# A helical minibinder against a cadmium efflux accessory protein

Target, the cadmium efflux system accessory protein of Piscirickettsia (possibly one domain of it): MITSKKLSKILKAFSDENRRLILWFLQKRELCVCELEQLLPISQPTISNHLRMLSDLDLVDSYKEGRWVIYQKKCNQDALVINILKPIYCAMDLTGQYESQLEKLKIIFKDNLC

Starting binder, 85 residues: GLSAVEYFKANKGVSSKQDFRDVVEDYLKKALEEMKDDSMDDDAFDAFLEILNEQLKEFNKRVDNLTDEEMKKLKAKIDEIFSRQ

The two are predicted to dock like this:
């Protein structure tokens, strides 16, 4: 079961806008680092560090597809974590602040980038 | 009990800019109330509150600038996000 301490770490990780955006994009589909770089104003090494931190918190999984490492939201996530993060994701959907990035998400393909 | 989406549909019509603000604020307030019931420590609660307040501020800025046509699109998006299958 998730502890109060781990939940606190999860929410503090969400305070960083780029980490929040990475997780929000991963709610939409699986992505590699080069695809995420097209969506975020930060470098691939910085994105990789964020993904490592999120993986350490059990918020993302990864697997290999040919030469790429593909990141996805954690499968079978703790229900408390889902319930707590869901209002944040819903609010991000509603702000319209990131609509251009969502349109890019529909057309970005790692085959054309890496 | 009712999900947040079912609660929204049962309790609010959305037809004005103020309705949009009220609906989203009510949804986020319910999320805060549920978080308190989970006995979260103060630092985690403060982080959650800060995130929700920032998102509400951005949403209200969006709503302030909507045309009537954009409000129809936003209503459809709200219905999509909060719908149940």
């Amino acid at each position: 079961m998730i502890t109060s301490k781990k939940l606190s770490k999860i929410l503090k990780a969400f305070s960083d806008e780029n980490r929040r955006l990475i997780l929000w994009f991963l709610q939409k589909r699986e992505l590699c680092v080069c695809e995420l770089e097209q969506l975020l104003p930060i470098s691939q090494p910085t994105i990789s560090n964020h993904l490592r931190m999120l993986s350490d918190l059990d918020l993302v999984d990864s697997y290999k597809e040919g030469r790429w490492v593909i990141y996805q939201k954690k499968c079978n996530q703790d229900a408390l974590v889902i319930n707590i993060l869901k209002p944040i994701y819903c609010a991000m959907d509603l702000t319209g602040q990131y609509e251009s990035q969502l349109e890019k998400l529909k057309i970005i393909f790692k085959d054309n980038l890496c | 009990g009712l999900s947040a989406v079912e609660y929204f549909k049962a309790n609010k019509g959305v037809s004005s800019k103020q309705d949009f603000r009220d609906v989203v604020e009510d949804y986020l307030k319910k999320a805060l109330e549920e978080m308190k019931d989970d006995s979260m420590d103060d630092d985690a609660f403060d982080a959650f509150l800060e995130i929700l307040n920032e998102q509400l501020k951005e949403f209200n800025k969006r709503v302030d600038n909507l045309t009537d046509e954009e409000m129809k699109k936003l209503k459809a998006k709200i219905d999509e996000i909060f719908s149940r299958q």

The site was a largely helical surface of the target, comprising a hydrophobic patch around Leu11, Ile84, Pro87 and Ile88 and a stretch running from Cys90 through Leu94 into a loop at Gly96 and Gln97. The binder's second and third helices covered the patch, while its third and fourth flanked Leu94.

All structures and changes in binding described here came from a computational model that rated predicted interfaces, and none was measured. Each mutant was made from, and compared with, the best design so far, called the template.

## Around the target's Leu94 and its loop

The first mutant combined Ala47 to Lys with Arg62 to Tyr. Ala47 had grazed the target's Leu11 and Ser15, while Arg62 had hydrogen-bonded to the target's Leu94 backbone and rested against Thr95 and Gly96. The pair came out far behind in the prediction, with no reliable binding pose. Losing the hydrogen bond or crowding position 47 could have been responsible.

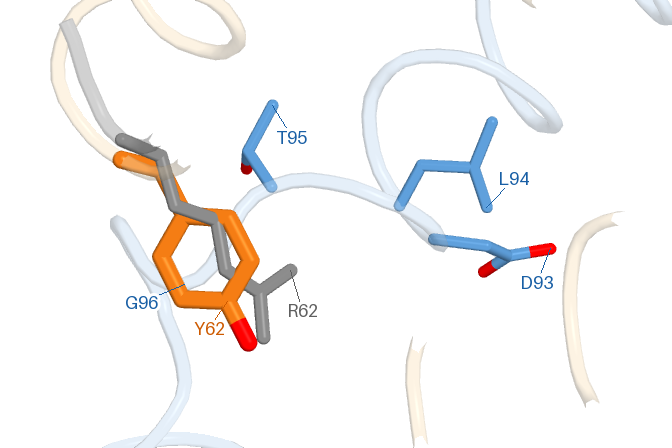
Arg62 to Tyr beside target Asp93, Leu94, Thr95 and Gly96, with the old side chain gray, the new one orange and target residues blue. Throughout, dashed lines are the polar contacts of just the one model drawn; the text goes by what most predictions agree on, which may be fewer bonds.

Phe82 to Leu changed a fourth-helix residue with no consistent target contact. This mutant was superior by the score and became the template. Leu82 also stayed off the target, although the binder's Gln55 now met target Thr95. The benefit was probably indirect, perhaps from altered packing among the binder's helices.

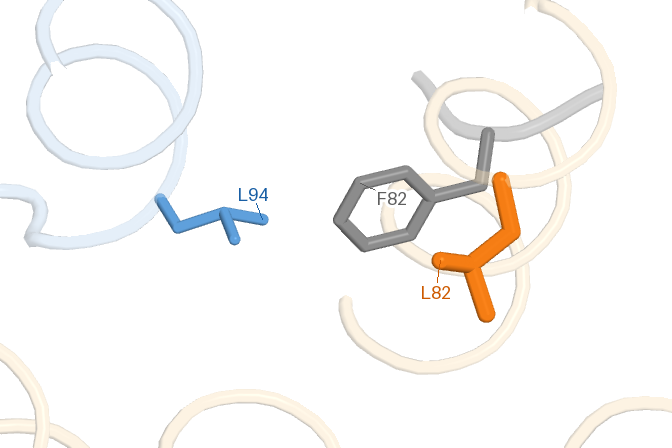
Phe82 to Leu, shown with target Leu94.

Glu58 to Gln neutralized a side chain lying against the target's Thr95 and Gln97. The mutation was predicted to diminish binding sharply. Gln58 kept Thr95 but lost Gln97, and the binder's Gln55 slipped off Thr95. Looser packing at this loop may have mattered more than the charge itself.

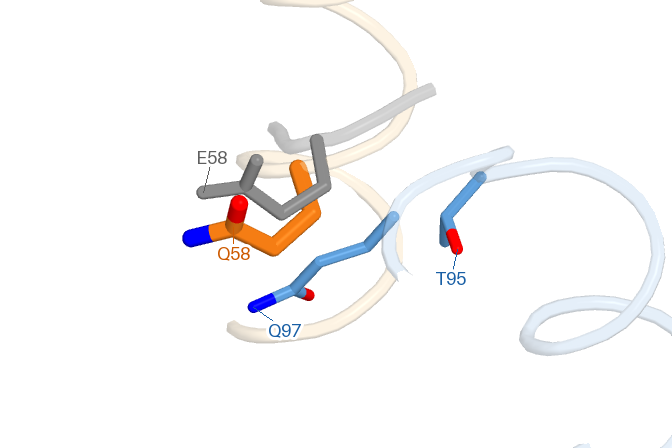
Glu58 to Gln, with target Thr95 and Gln97.

Arg62 to Gln shortened the residue that bonded to the target's Leu94 backbone and leaned on Leu94, Thr95 and Gly96. By the score, it was far inferior. Gln62 bonded to the Gly96 backbone instead, and the binder's Tyr27 and Ala31 left target Pro87. The shorter donor apparently could not hold the same arrangement.

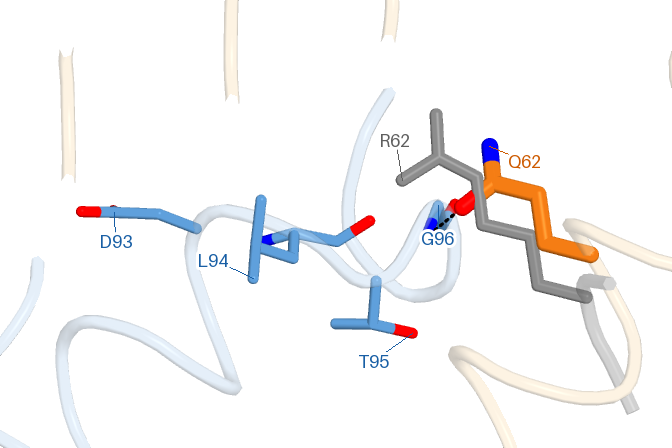
Arg62 to Gln near target residues Asp93 to Gly96.

Lys77 to Glu reversed the charge of a residue that hydrogen-bonded to the target's Asp93 backbone and touched Asp93 and Leu94. It came out ahead in the prediction and joined Leu82 in the template. Glu77 only brushed those residues, while the binder's Arg84 gained contact with target Cys90, and its Met35 with target Leu11. Charge offered no obvious explanation beside the acidic Asp93, so a small repositioning may have helped.

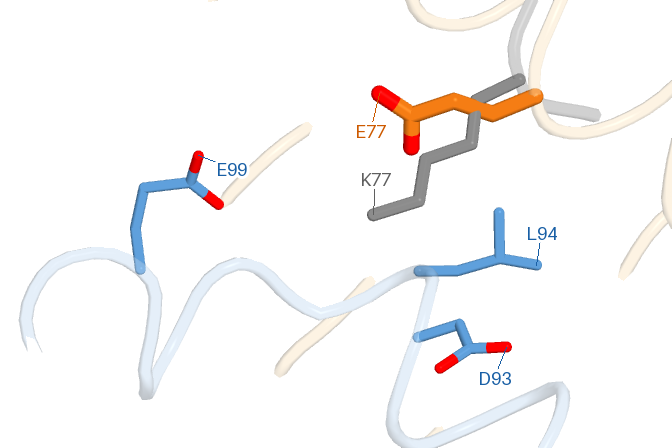
Lys77 to Glu, alongside target Asp93, Leu94 and Glu99.

## Facing the target's Pro87 to Gly96 stretch

Leu28 to Val trimmed a second-helix residue in light contact with the target's Pro87 and Ala91. Predicted binding diminished greatly, and the model found no convincing pose. Valine is shorter and less comfortable in a helix, so it may have weakened the support for this face.

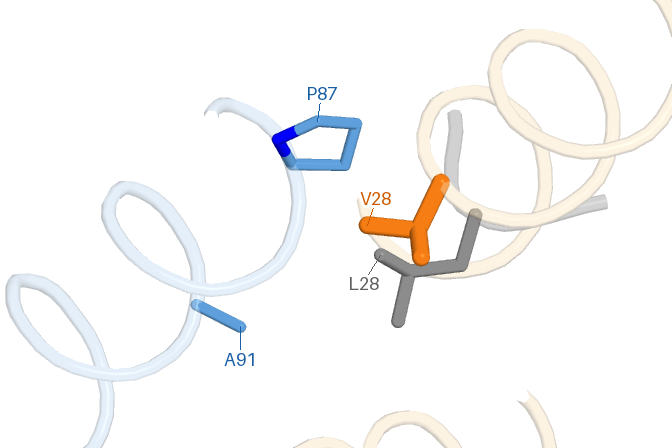
Leu28 to Val, with target Pro87 and Ala91.

Leu74 to Asp placed a charge where the binder had just skimmed target Leu94. The mutant fell far behind the template in the prediction. Asp74 made no lasting contact, and the binder's Tyr27 and Ala31 lost target Pro87. A carboxylate among hydrophobic residues plausibly disturbed the helical bundle and shifted it on the target.

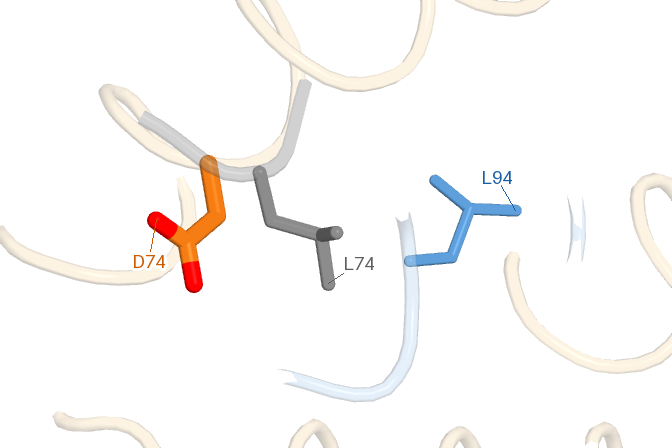
Leu74 to Asp near target Leu94.

Arg62 to Glu put an acid in place of the hydrogen-bond donor to the target's Leu94 backbone. This was far inferior by the score, and no dependable pose emerged. Glutamate cannot donate to a backbone carbonyl, which probably cost the binder its hold there.

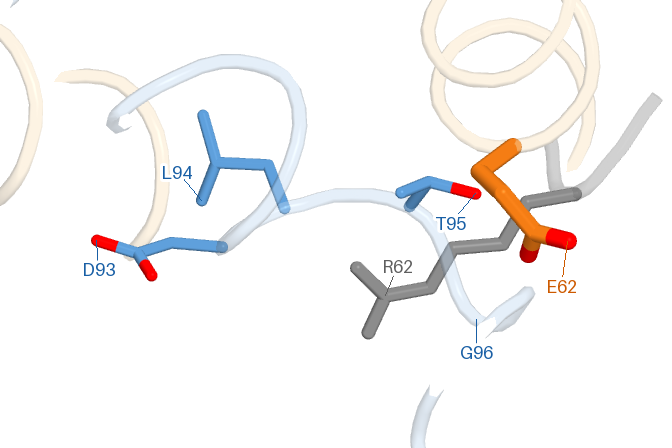
Arg62 to Glu, with target Asp93, Leu94, Thr95 and Gly96.

Arg62 to Ala cut the same side chain, with its bond to target Leu94, down to a methyl group. A large drop in binding was predicted, again without a trustworthy pose. Since even a small neutral residue fared badly, arginine's reach and hydrogen bonding seemed to be what counted.

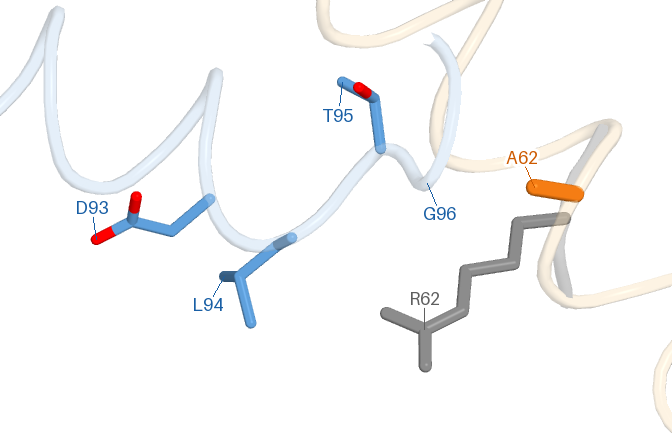
Arg62 to Ala, laid onto the earlier design's pose beside target residues Asp93 to Gly96.

Arg84 to Phe altered a residue near the binder's C terminus that lay against target Cys90 and formed a salt bridge with target Asp93. The prediction placed this mutant behind the template. Phe84 merely grazed target Lys86, and the binder's Ile78 lost target Leu94. The ring could not replace the charge pair, which likely loosened this edge.

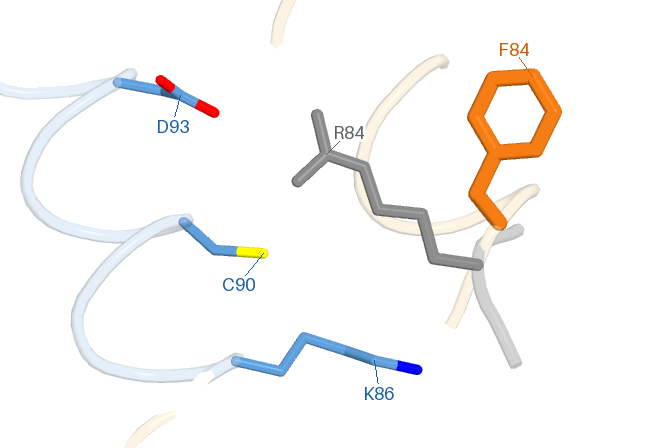
Arg84 to Phe, with target Lys86, Cys90 and Asp93.

Glu58 to Ser was paired with Phe59 to Asn. Glu58 had contacted the target's Thr95 and Gln97, and Phe59 its Leu94. Together the mutations were predicted to diminish binding severely, leaving no credible pose. Two smaller polar residues probably stripped away too much packing, though their separate effects were unknown.

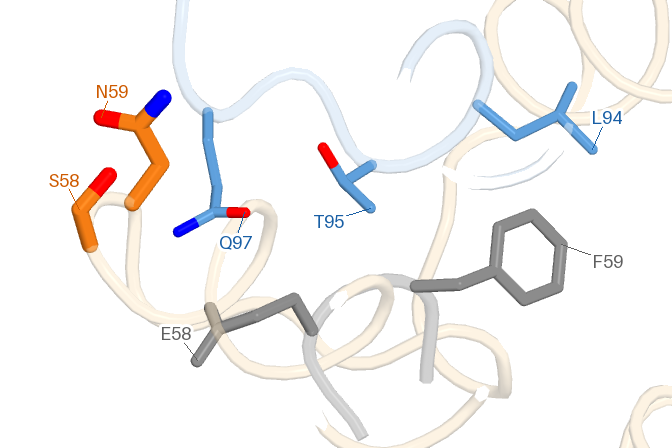
Glu58 to Ser and Phe59 to Asn, laid onto the earlier design's pose with target Leu94, Thr95 and Gln97.

## Across the site, from the target's Ser8 to Gln97

Another mutant carried Ala44 to Gly and Ile81 to Tyr. Ala44 had sat against the target's Ser8 and Leu11, and Ile81 against its Cys90 and Leu94. The combination was inferior by the score. Gly44 kept only faint contact, while Tyr81 retained Cys90 and hydrogen-bonded to target Asp93 but gave up Leu94. The new bond apparently did not offset lost packing or glycine's flexibility, though neither mutation could be blamed alone.

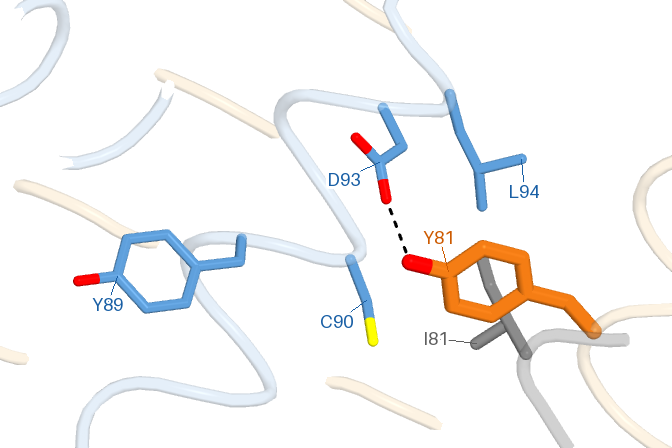
Ile81 to Tyr among target Tyr89, Cys90, Asp93 and Leu94.

Leu49 to Ala came with Glu58 to Leu. Leu49 had no regular target contact, whereas Glu58 rested on the target's Thr95 and Gln97. The pair was predicted to boost binding and was carried into the template. Ala49 remained off the target, and Leu58 kept both contacts. The binder's Leu28 also settled onto target Ala91, and its Phe48 onto target Pro87. Position 58 evidently did not need a charge, and leucine may have fitted the loop well, but the gain could also have come from Ala49.

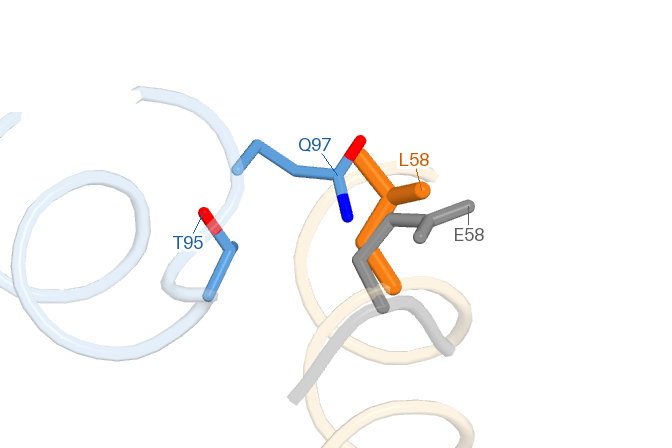
Glu58 to Leu, with target Thr95 and Gln97.

Phe48 to Tyr added a hydroxyl to the ring seated on the target's Leu11, Pro87 and Ile88. The mutant came out about level in the prediction, so Phe48 stayed. Tyr48 kept Leu11 and Ile88, traded Pro87 for target Ile84 and hydrogen-bonded to that residue's backbone. The bond may simply have repaid the cost of burying a polar group.

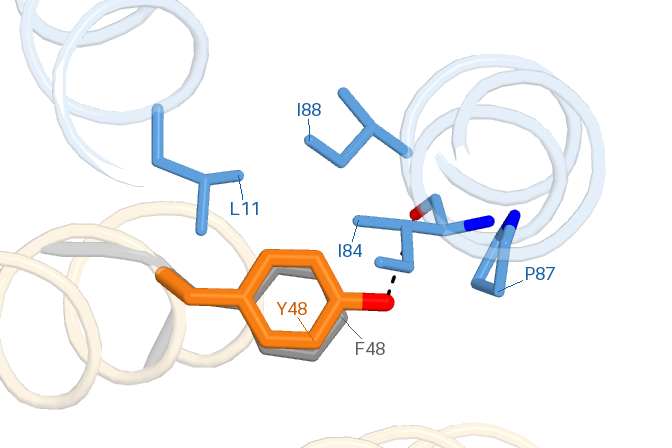
Phe48 to Tyr amid target Leu11, Ile84, Pro87 and Ile88.

Ile78 to Gln made polar a residue that only lightly touched target Leu94. By the score, this mutant was much inferior. Gln78 pressed closer to Leu94, but the binder's Ile81 lost target Cys90 and Leu94, its Arg84 lost Cys90, and its Glu77 approached the like-charged target Glu99. Isoleucine had probably helped keep the fourth helix in position.

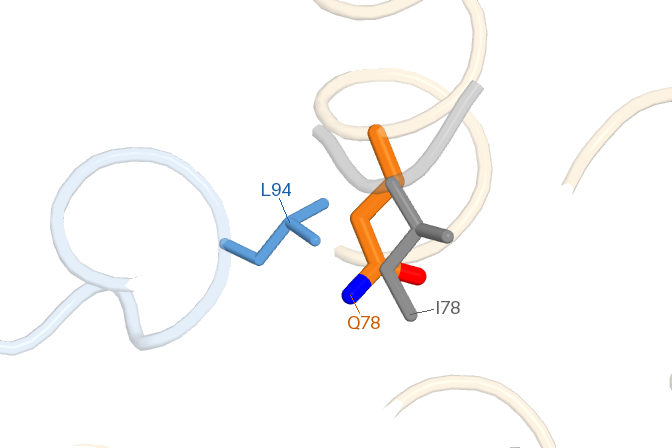
Ile78 to Gln near target Leu94, with the old binder laid onto the new pose.

Asp41 to Glu lengthened a loop residue that hydrogen-bonded to target Ser8. Predicted binding was essentially unchanged, and the template kept Asp41. Glu41 formed a salt bridge with target Lys12 instead, apparently exchanging one polar contact for another of similar worth.

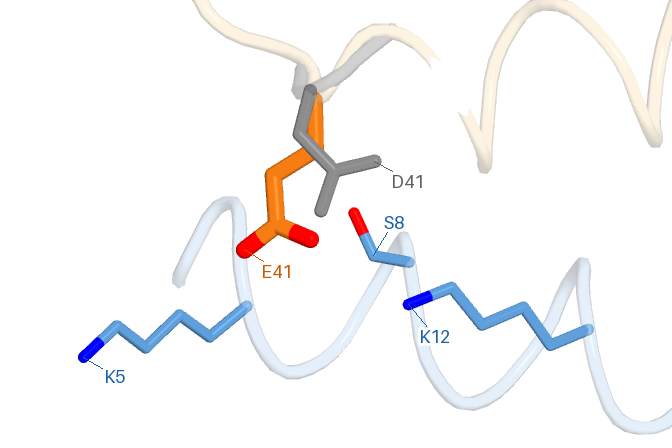
Asp41 to Glu, with target Lys5, Ser8 and Lys12.

## The whole interface

The best design carried Phe82 to Leu, Lys77 to Glu, Leu49 to Ala and Glu58 to Leu. It came out far ahead of the starting binder in the prediction, with a confidently modelled interface.

Final binder: GLSAVEYFKANKGVSSKQDFRDVVEDYLKKALEEMKDDSMDDDAFDAFAEILNEQLKLFNKRVDNLTDEEMKKLKAEIDEILSRQ

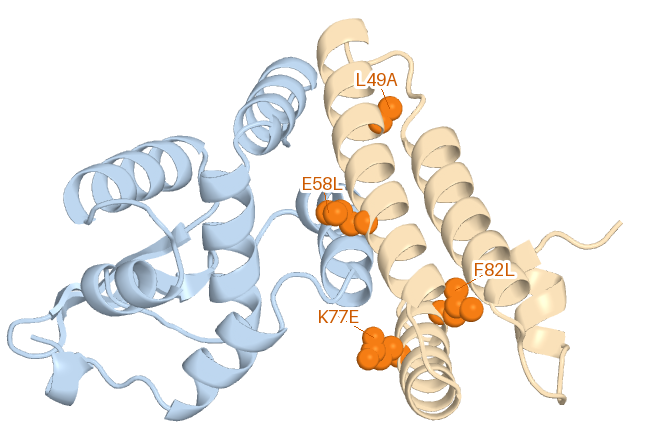
The final complex, with the target pale blue, the binder pale orange and side chains that differ from the start as orange spheres.

The predictions favored hydrophobic cover over two parts of the target. The patch at Leu11, Pro87 and Ile88 took an aromatic ring, Phe or Tyr, at binder position 48, with the binder's Tyr27, Leu28 and Ile51 packing nearby. The target's Leu94 was enclosed by the binder's Val24, Phe59 and Ile81, and Leu58 suited the neighboring target Thr95 and Gln97.

Among polar contacts, the model most clearly favored the binder's Arg62 reaching the target's Leu94 backbone, followed by its Arg84 pairing with target Asp93. Either acid served at binder position 41, whereas position 77 did better with Glu than Lys.

The changes to avoid, by these predictions, were replacing either arginine, shortening Leu28, placing Gln at 58, and making Leu74 or Ile78 polar. The binder's Leu28, Leu74 and Ile78 had touched the target only lightly when mutated, so sparse contact did not make a residue safe to change.